Designing an antibody Fv against a DUF3892 domain protein from Methanothrix

The surface this antibody covers takes in the target's N-terminal stretch, a small glycine-rich loop, the strand that follows it and the side of a helix. It offers both exposed backbone for hydrogen bonding and hydrophobic side chains to rest against. All the structures and outcomes described here come from model predictions, and none from experiment.

The target, a DUF3892 domain-containing protein: MTTDLVIIAVNYNKIKKHIENVKGSGGLIFSRQEVVNLLKSGKKITTVQGAEVSIVNVHGIEYIRTDKNSIEEDNLGELPTF

The starting Fv: VH: QVQLVQSGAEVKKPGSSVKVSCKASGGISKRVMISWVRQAPGQGLEWMGWILKLFGKRNYAQKFQGRVIITADESSNTAYMELNSLKSEDTAVYYCAKFNMIRIADGLLGLDIDKVIWGQGTMVTVSS VL: DIVLTQTPLSLPVSLGDQASISCRSSQSLLDDDGDNQLHWYLQKPGQSPKLLIYKASNRASGVPDRFSGSGSGTDFTLKISRVEAEDLGVYFCSQFLFNQWETFGAGTKLELK

This is the structural model for those sequences.
């Protein structure tokens, strides 16, 4: 299955422990909600390291993660910040 | 061979709206970005916004937020720019420009600036 | 926002002269791939803009080799080695860093003395 979007950088809100925005290929910037919507529509998203991004639901709240752990925060692994 | 053909000139009253069309003979696929730029008489170029149907993305210049709506209809190969609440300072030639997003690698896309195509322009005059 | 400042705003020339136009950016235009997202257009009277140079130094298809672009980061130059009559018009630099917002310089009018 081909990858629809590769995330190359992230902008974290460390206080809220979630992603504000990500940077994709071509430099396009996606909001957190846009990433969630793409995943829900069945798009395959990876990081530049090749890790698959998925939605993890913890107590009714959705987080985006590459490790599938049930932790109440977004985490896409080790990516450059912007 | 690929051309962008825009709708004809319009004369509008203040407070009204205009909807300019831009038809792409090569089509508007999901990986086509349509950008809109205007130019007031004797002035420079001013970017308004773009649409990219891939990922459902639109982006508007802050100056036009709330007044501009950019859409694209893949079945008719036509993009539209609607500008609401017109003022005399909106008198300008409105251009569409087409960029292709090209696949560099699996999941990696780039904008092919080299292949940009511009429409012929649409004069919109706003006068009482 | 990224501001592009062109100098000069008017450039009177004689045919055959060399011409040089500067574009300075308020921010670096290098993207994550090391490409400068600075582009040059020519607009002749009554026409749409035409791409001349993309990513600072690459000539667009069909553009004569008398046009060249240089620079990196914040400072960019367009040169015309021998101005011809069809080169007259207004030159704009533009940026499209990260494909987010386009910005245009104010333009440089290349005109006969």
């Amino acid at each position: 299955m081909t990858t629809d979007l590769v995330i190359i950088a992230v902008n974290y809100n460390k206080i809220k422990k979630h992603i504000e925005n990500v940077k994709g290929s071509g430099g396009l910037i996606f909001s957190r909600q846009e990433v969630v919507n793409l995943l829900k529509s069945g798009k395959k998203i990876t990081t530049v390291q090749g890790a698959e991004v998925s939605i993890v639901n913890v107590h009714g709240i959705e987080y985006i993660r590459t490790d599938k752990n049930s932790i109440e925060e977004d985490n896409l692994g080790e990516l450059p910040t912007f | 061979q690929v051309q962008l053909v825009q709708s004809g000139a319009e004369v509008k009253k203040p407070g009204s709206s205009v909807k300019v069309s831009c038809k792409a003979s090569g089509g508007i696929s999901k990986r086509v970005m349509i950008s809109w730029v205007r130019q007031a008489p004797g002035q420079g170029l001013e970017w308004m916004g773009w649409i990219l149907k891939l990922f459902g993305k639109r982006n508007y210049a802050q100056k036009f937020q709330g007044r501009v709506i950019i859409t694209a209809d893949e079945s008719s190969n036509t993009a539209y720019m609607e500008l609401n609440s017109l003022k005399s300072e909106d008198t300008a030639v409105y251009y569409c420009a087409k960029f292709n997003m090209i696949r560099i690698a699996d999941g990696l896309l780039g904008l092919d600036i080299d292949k940009v195509i511009w429409g012929q322009g649409t004069m919109v005059t706003v006068s009482s | 926002d990224i501001v592009l400042t062109q100098t000069p705003l008017s450039l009177p020339v004689s045919l055959g002269d060399q011409a040089s136009i500067s574009c300075r950016s308020s921010q670096s235009l290098l993207d994550d791939d090391g490409d400068n997202q600075l582009h040059w257009y020519l607009q002749k009277p009554g026409q749409s803009p035409k791409l001349l140079i993309y990513k600072a130094s690459n000539r667009a298809s069909g553009v004569p080799d008398r046009f060249s672009g240089s620079g990196s980061g914040t400072d960019f130059t367009l040169k015309i080695s021998r101005v011809e009559a069809e080169d007259l018009g207004v030159y704009f630099c533009s940026q499209f860093l990260f494909n987010q917002w386009e910005t245009f310089g104010a333009g440089t009018k290349l005109e006969l003395k």

Numbering runs sequentially along each chain, not by an antibody scheme. Binder residues carry VH or VL, and bare residue names belong to the target. At the start, CDR-H2 covers L28, F30 and L38, with VH K57 forming a salt bridge to E34. CDR-H3 meets T2, T3, V6 and S25, CDR-L3 follows G26, G27 and I29, and CDR-L1 touches I8. Each candidate is built from and compared with the parent, the best design so far.

1. Is the candidate with VH G107N, VL N99G and VL Q100E a better binder than the parent? No, it is predicted to be poorer. In the parent, VH G107 in CDR-H3 hydrogen-bonds through its backbone to T3, V6 and S25, while VL N99 and VL Q100 in CDR-L3 bond to the backbone of G26 and I29. The candidate has no reliable pose, so the damage cannot be traced to one substitution.

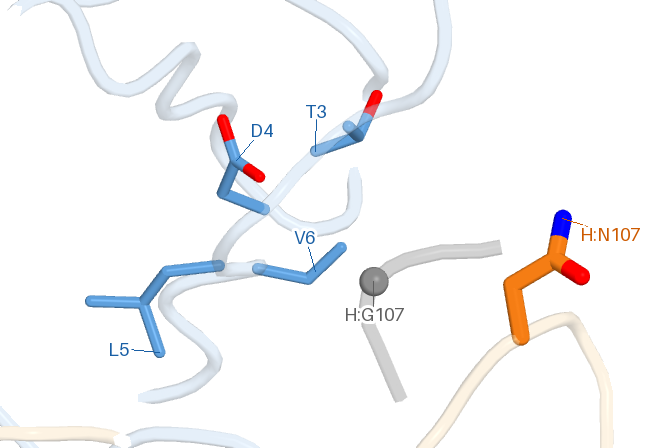
VH G107N on the parent's pose near T3, D4, L5 and V6, with the old side chain gray, the new one orange and target residues blue. Each close-up shows one of several predicted models, with close polar atoms joined by dashes; the text goes by what most predictions agree on, which may be fewer bonds.

2. With VL F98Y and VL Q100N, is binding tightened or loosened? Seemingly neither, in the prediction, so the parent stays. The tyrosine keeps the phenylalanine's contact with G27 and also reaches K23. The shorter asparagine keeps the glutamine's hold on I29, adds a hydrogen bond to the G27 backbone and touches L28. These extra contacts bring no net gain.

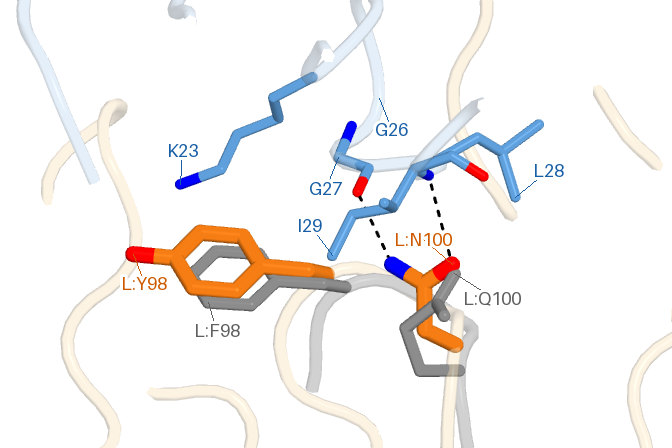
VL F98Y and VL Q100N with K23, G26, G27, L28 and I29.

3. Is predicted binding worse or better with VH D106F and VH L108V? Worse. In CDR-H3, VH D106 hydrogen-bonds to the side chain and backbone of T3, and VH L108 rests on V6 and S25. Phenylalanine cannot make the aspartate's polar bonds, and valine has less reach than leucine. Either could matter, but no dependable pose emerges to show which.

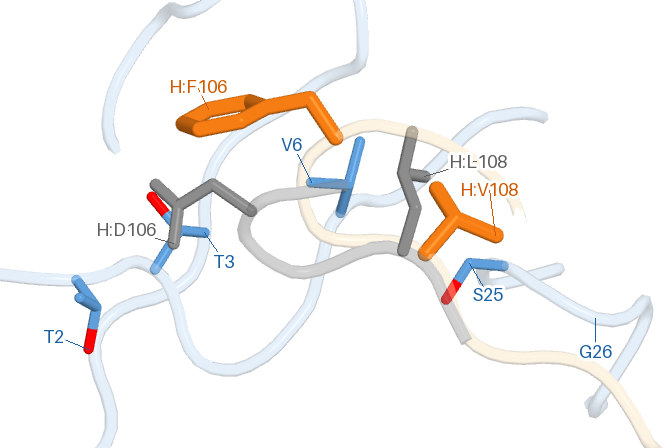
VH D106F and VH L108V placed on the parent's pose beside T2, T3, V6, S25 and G26.

4. Do VH F55W, VH G107W and VH L108Y make a better binder? No, the model rates this candidate lower. VH F55 in CDR-H2 lies against F30 and L38, and the other positions sit by V6 and S25. Every replacement is a larger aromatic, so crowding is plausible, though the pose is too uncertain to confirm it.

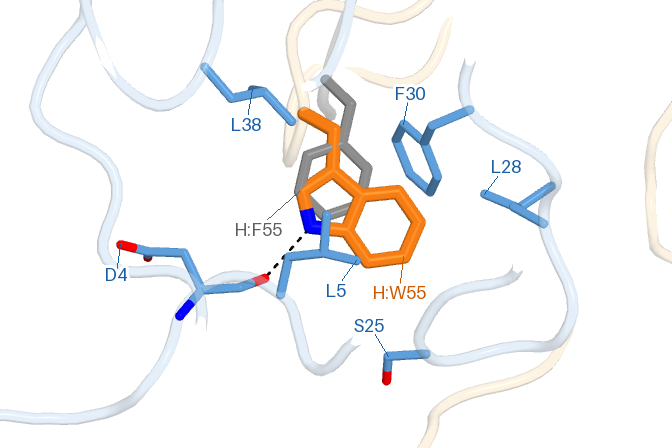
VH F55W with D4, L5, S25, L28, F30 and L38.

5. Does VL Q100N alone tighten or loosen binding? It is predicted to tighten it, and this candidate becomes the parent. The asparagine keeps the contacts with I29 and adds a backbone-to-backbone hydrogen bond with G27. VH L52 and VL L97 now meet L28, although VH G107 loses its bond to S25, VL F98 leaves G27 and VL N99 lets go of G26. The shorter amide may let CDR-L3 settle differently along the strand. Comparison with candidate 2 suggests that VL F98Y offset this gain there.

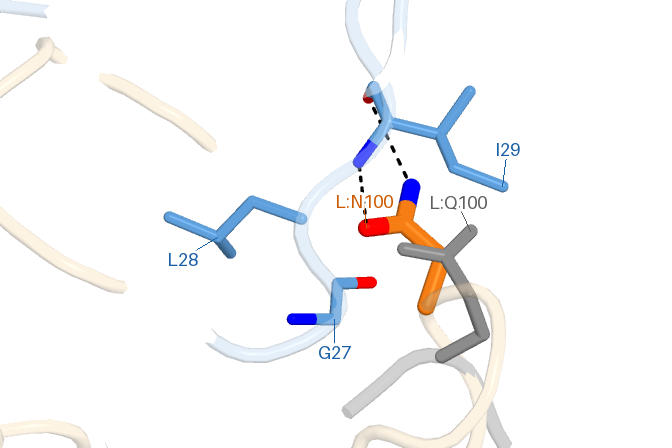
VL Q100N beside G27, L28 and I29.

6. Is binding worse or better with VH L52D, VH L108I and VH L109I? Far worse, as computed, and no convincing pose remains. The aspartate puts a charge where VH L52 lay against hydrophobic L28. The isoleucines add branching near the backbone, where VH L108 meets V6 and S25 and the VH L109 backbone bonds to S25 and G26. Both are possible causes.

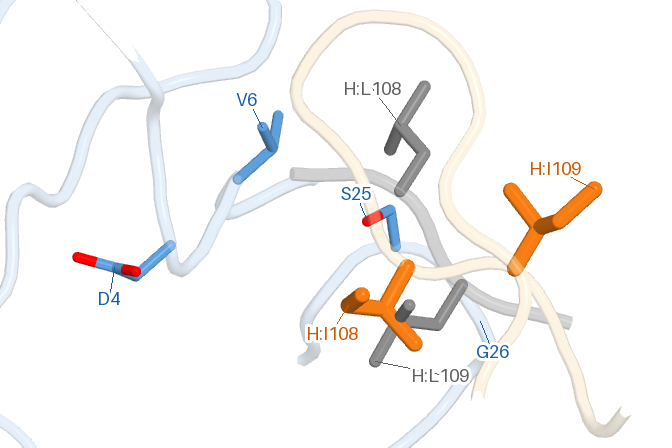
VH L108I and VH L109I with D4, V6, S25 and G26.

7. Is the version with VH F55R and VH L109P a better binder? No, it is predicted to be much poorer. By now VH F55 covers D4, L5, L28, F30 and L38, a mostly hydrophobic patch that probably suits a ring better than a charge. Proline has no amide hydrogen and restricts the backbone, which could disrupt the bonds from VH L109 to S25 and G26. Without a trustworthy pose, these remain inferences.

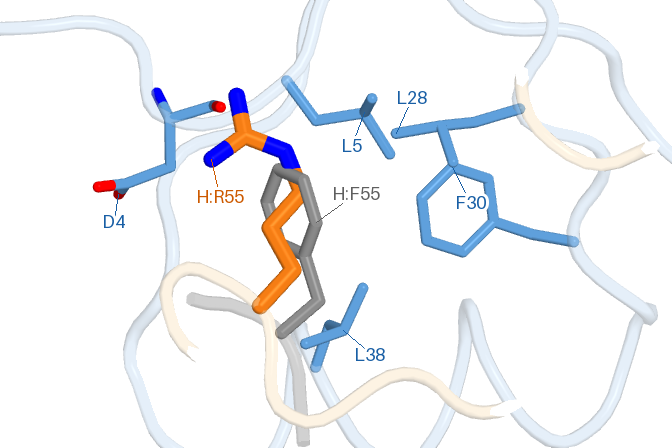
VH F55R overlaid on the parent's pose near D4, L5, L28, F30 and L38.

8. With VH I34F, VH L54F and VH G107L, is binding tightened or loosened? Tightened, according to the model, and all three substitutions are carried forward. The pose shifts. VH F54 in CDR-H2 lies against D4 and K43, where leucine had no steady contact, while VH position 34 in CDR-H1 still makes none. VH L107 gives up the glycine's backbone bonds to T3 and V6 and only brushes V6 and S25. VH R103 gains a bond to the T3 backbone and VL N99 meets L28, while contacts from VH W50, VH D106 and VH L108 are lost. This comparison cannot divide the credit.

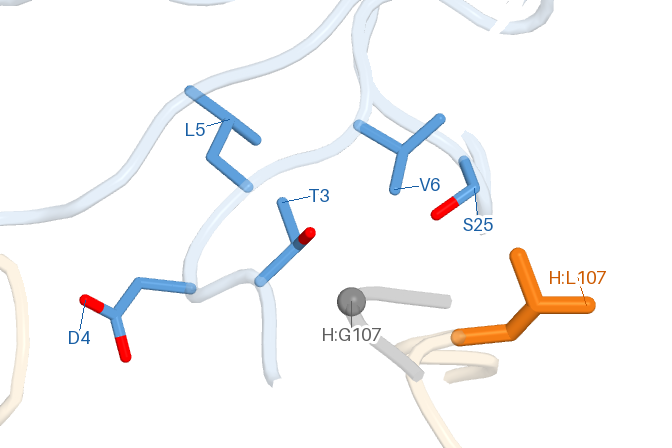
VH G107L with T3, D4, L5, V6 and S25.

9. Is binding expected to be worse or better with VH R31K, VH L107G and VL F98E? Worse. In CDR-H1, VH R31 has a salt bridge with D4, which the lysine hardly reaches. The restored glycine only grazes V6. The glutamate trades the phenylalanine's contact with L28 for a salt bridge to K23, and VL D32 gains one too, but these charge pairs evidently do not make up for the rest.

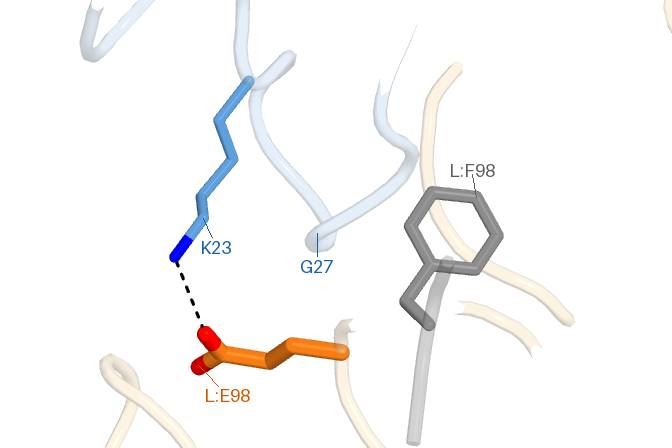
VL F98E near K23 and G27, with the parent laid onto the new pose.

10. Do VH D106G and VL E102P give a better binder? No, a poorer one in the prediction. VH D106 rests on T3 and hydrogen-bonds to its backbone, whereas glycine only skims T3, D4 and L5. VL position 102 in CDR-L3 has no steady target contact either way. The lost grip on T3 is a likely cause, although the proline could act indirectly by reshaping its loop.

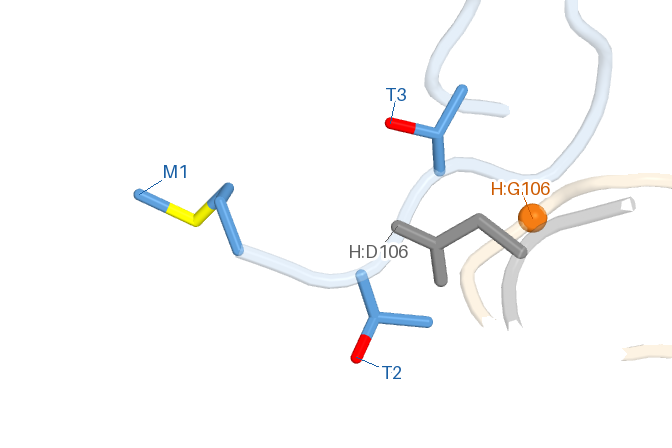
VH D106G beside M1, T2 and T3.

11. With VH L108D and VL F98Y, is modelled binding tightened or loosened? Tightened, and this is the new parent. VH D108 keeps the leucine's backbone bond to G26 and adds a backbone bond to S25, so a small polar residue may suit this loop. The tyrosine only brushes K23, G27 and L28, where phenylalanine rested on L28. VH W50 returns to L28 as VH L52 and VL N99 leave it, VH L107 settles on S25, and VH R31 bonds to the D4 backbone. Neither substitution can claim the gain alone.

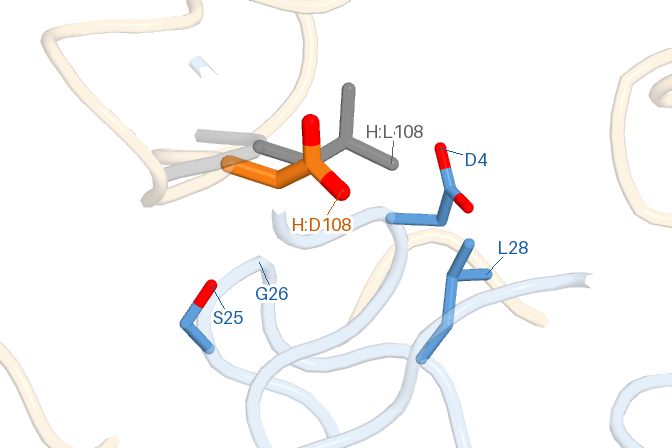
VH L108D with D4, S25, G26 and L28.

12. Is binding worse or better with VH V32Q, VH M101L and VH L107G? It is predicted to be far worse. VH position 32 has no steady contact before or after, and VH position 101 loses only a faint touch on L28. The glycine swaps leucine's packing against V6 and S25 for a backbone bond to T3. VH D108 and VL N99 both lose their hydrogen bonds to G26.

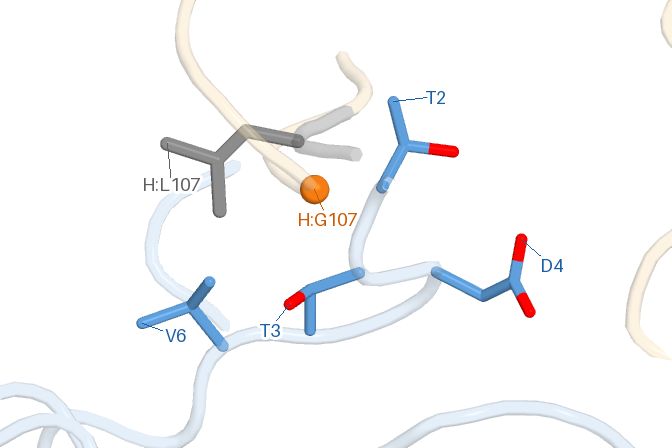
VH L107G near T2, T3, D4 and V6, with the parent superposed on the new pose.

13. Is the candidate with only VH L107G a better binder? No, the prediction is again much poorer, so this substitution suffices for a large loss. Glycine bonds to the T3 backbone but leaves V6 and S25 without the leucine's cover, and the VH D108 bond to G26 disappears. In this pose, the leucine probably both fills space and steadies CDR-H3.

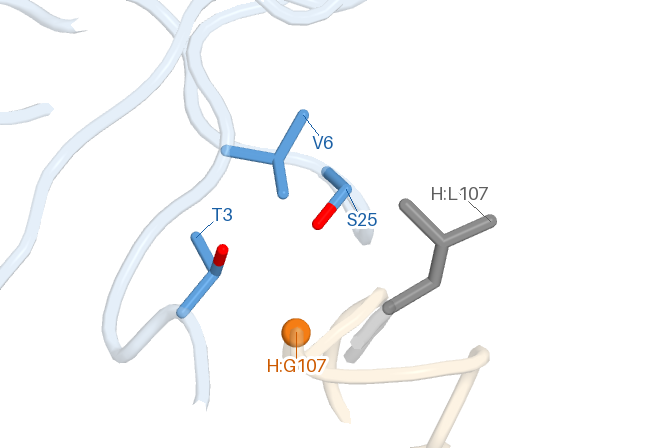
VH L107G with T3, V6 and S25.

14. Does VH G110V tighten or loosen binding? It loosens it greatly, as modelled. Glycine and valine alike scarcely touch G26, so direct contact does not explain the result. However, VH D106 stops packing against T3 and VH L107 against S25. CDR-H3 may need the compactness or backbone freedom of glycine here to position its neighbours.

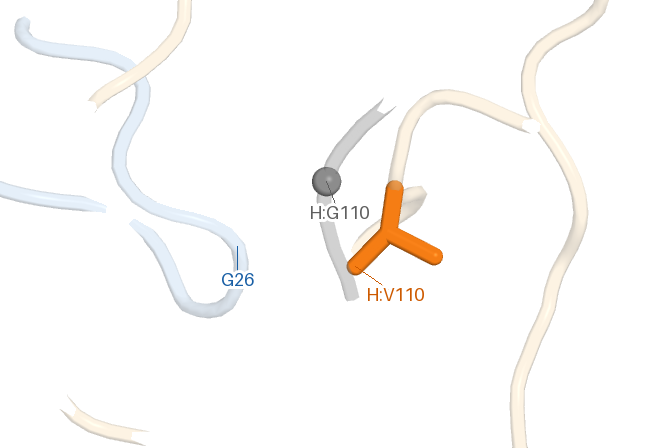
VH G110V beside G26.

15. Is predicted binding worse or better with VH G110V and VL N99R? Far worse, so the parent stays. The valine again only grazes G26, and the arginine loses the asparagine's hydrogen bond to the G26 backbone without finding another partner. Packing of VH D106 on T3 and VH K57 on E34 also goes. Since the valine alone causes a large drop, the arginine's share is unclear.

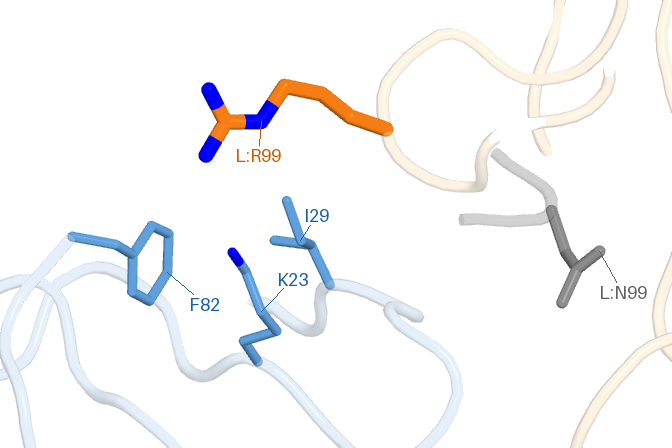
VL N99R with K23, I29 and F82, the parent being laid onto the new pose.

The best design overall is candidate 11, which carries VH I34F, VH L54F, VH G107L, VH L108D, VL F98Y and VL Q100N. It is predicted to bind far better than the start, with moderate confidence in its interface.

Its sequence: VH: QVQLVQSGAEVKKPGSSVKVSCKASGGISKRVMFSWVRQAPGQGLEWMGWILKFFGKRNYAQKFQGRVIITADESSNTAYMELNSLKSEDTAVYYCAKFNMIRIADLDLGLDIDKVIWGQGTMVTVSS VL: DIVLTQTPLSLPVSLGDQASISCRSSQSLLDDDGDNQLHWYLQKPGQSPKLLIYKASNRASGVPDRFSGSGSGTDFTLKISRVEAEDLGVYFCSQFLYNNWETFGAGTKLELK

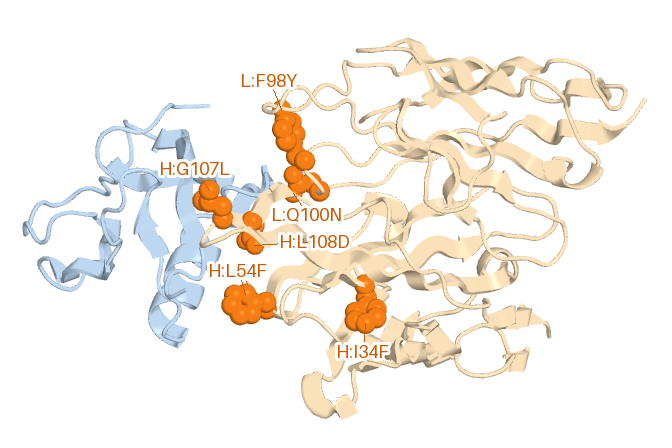
The final complex, with the target pale blue, the binder pale orange and side chains that differ from the start as orange spheres.

What, then, does this target want? The predictions favor aromatic cover from CDR-H2: VH W50 on L28, VH F54 on D4 and K43, and VH F55 on L5, F30 and L38. Around that sit polar partners for exposed backbone: VH R103 for T3, VH R31 for D4, VH K57 for I29, and VH D108 and VL N99 for the loop at S25 and G26. VH D106 rests on T3, and salt bridges join VH K57 to E34 and VL D32 to K23.

The clearest preferences, each tested alone, are leucine over glycine at VH 107 against V6 and S25, glycine over valine at VH 110, and asparagine over glutamine at VL 100, although that asparagine is not among the final pose's main contacts. Less firmly, because these substitutions came in groups, the predictions disfavor a charge at VH 52 or VH 55, proline at VH 109, loss of the aspartate at VH 106, and crowding CDR-H3 with large aromatics.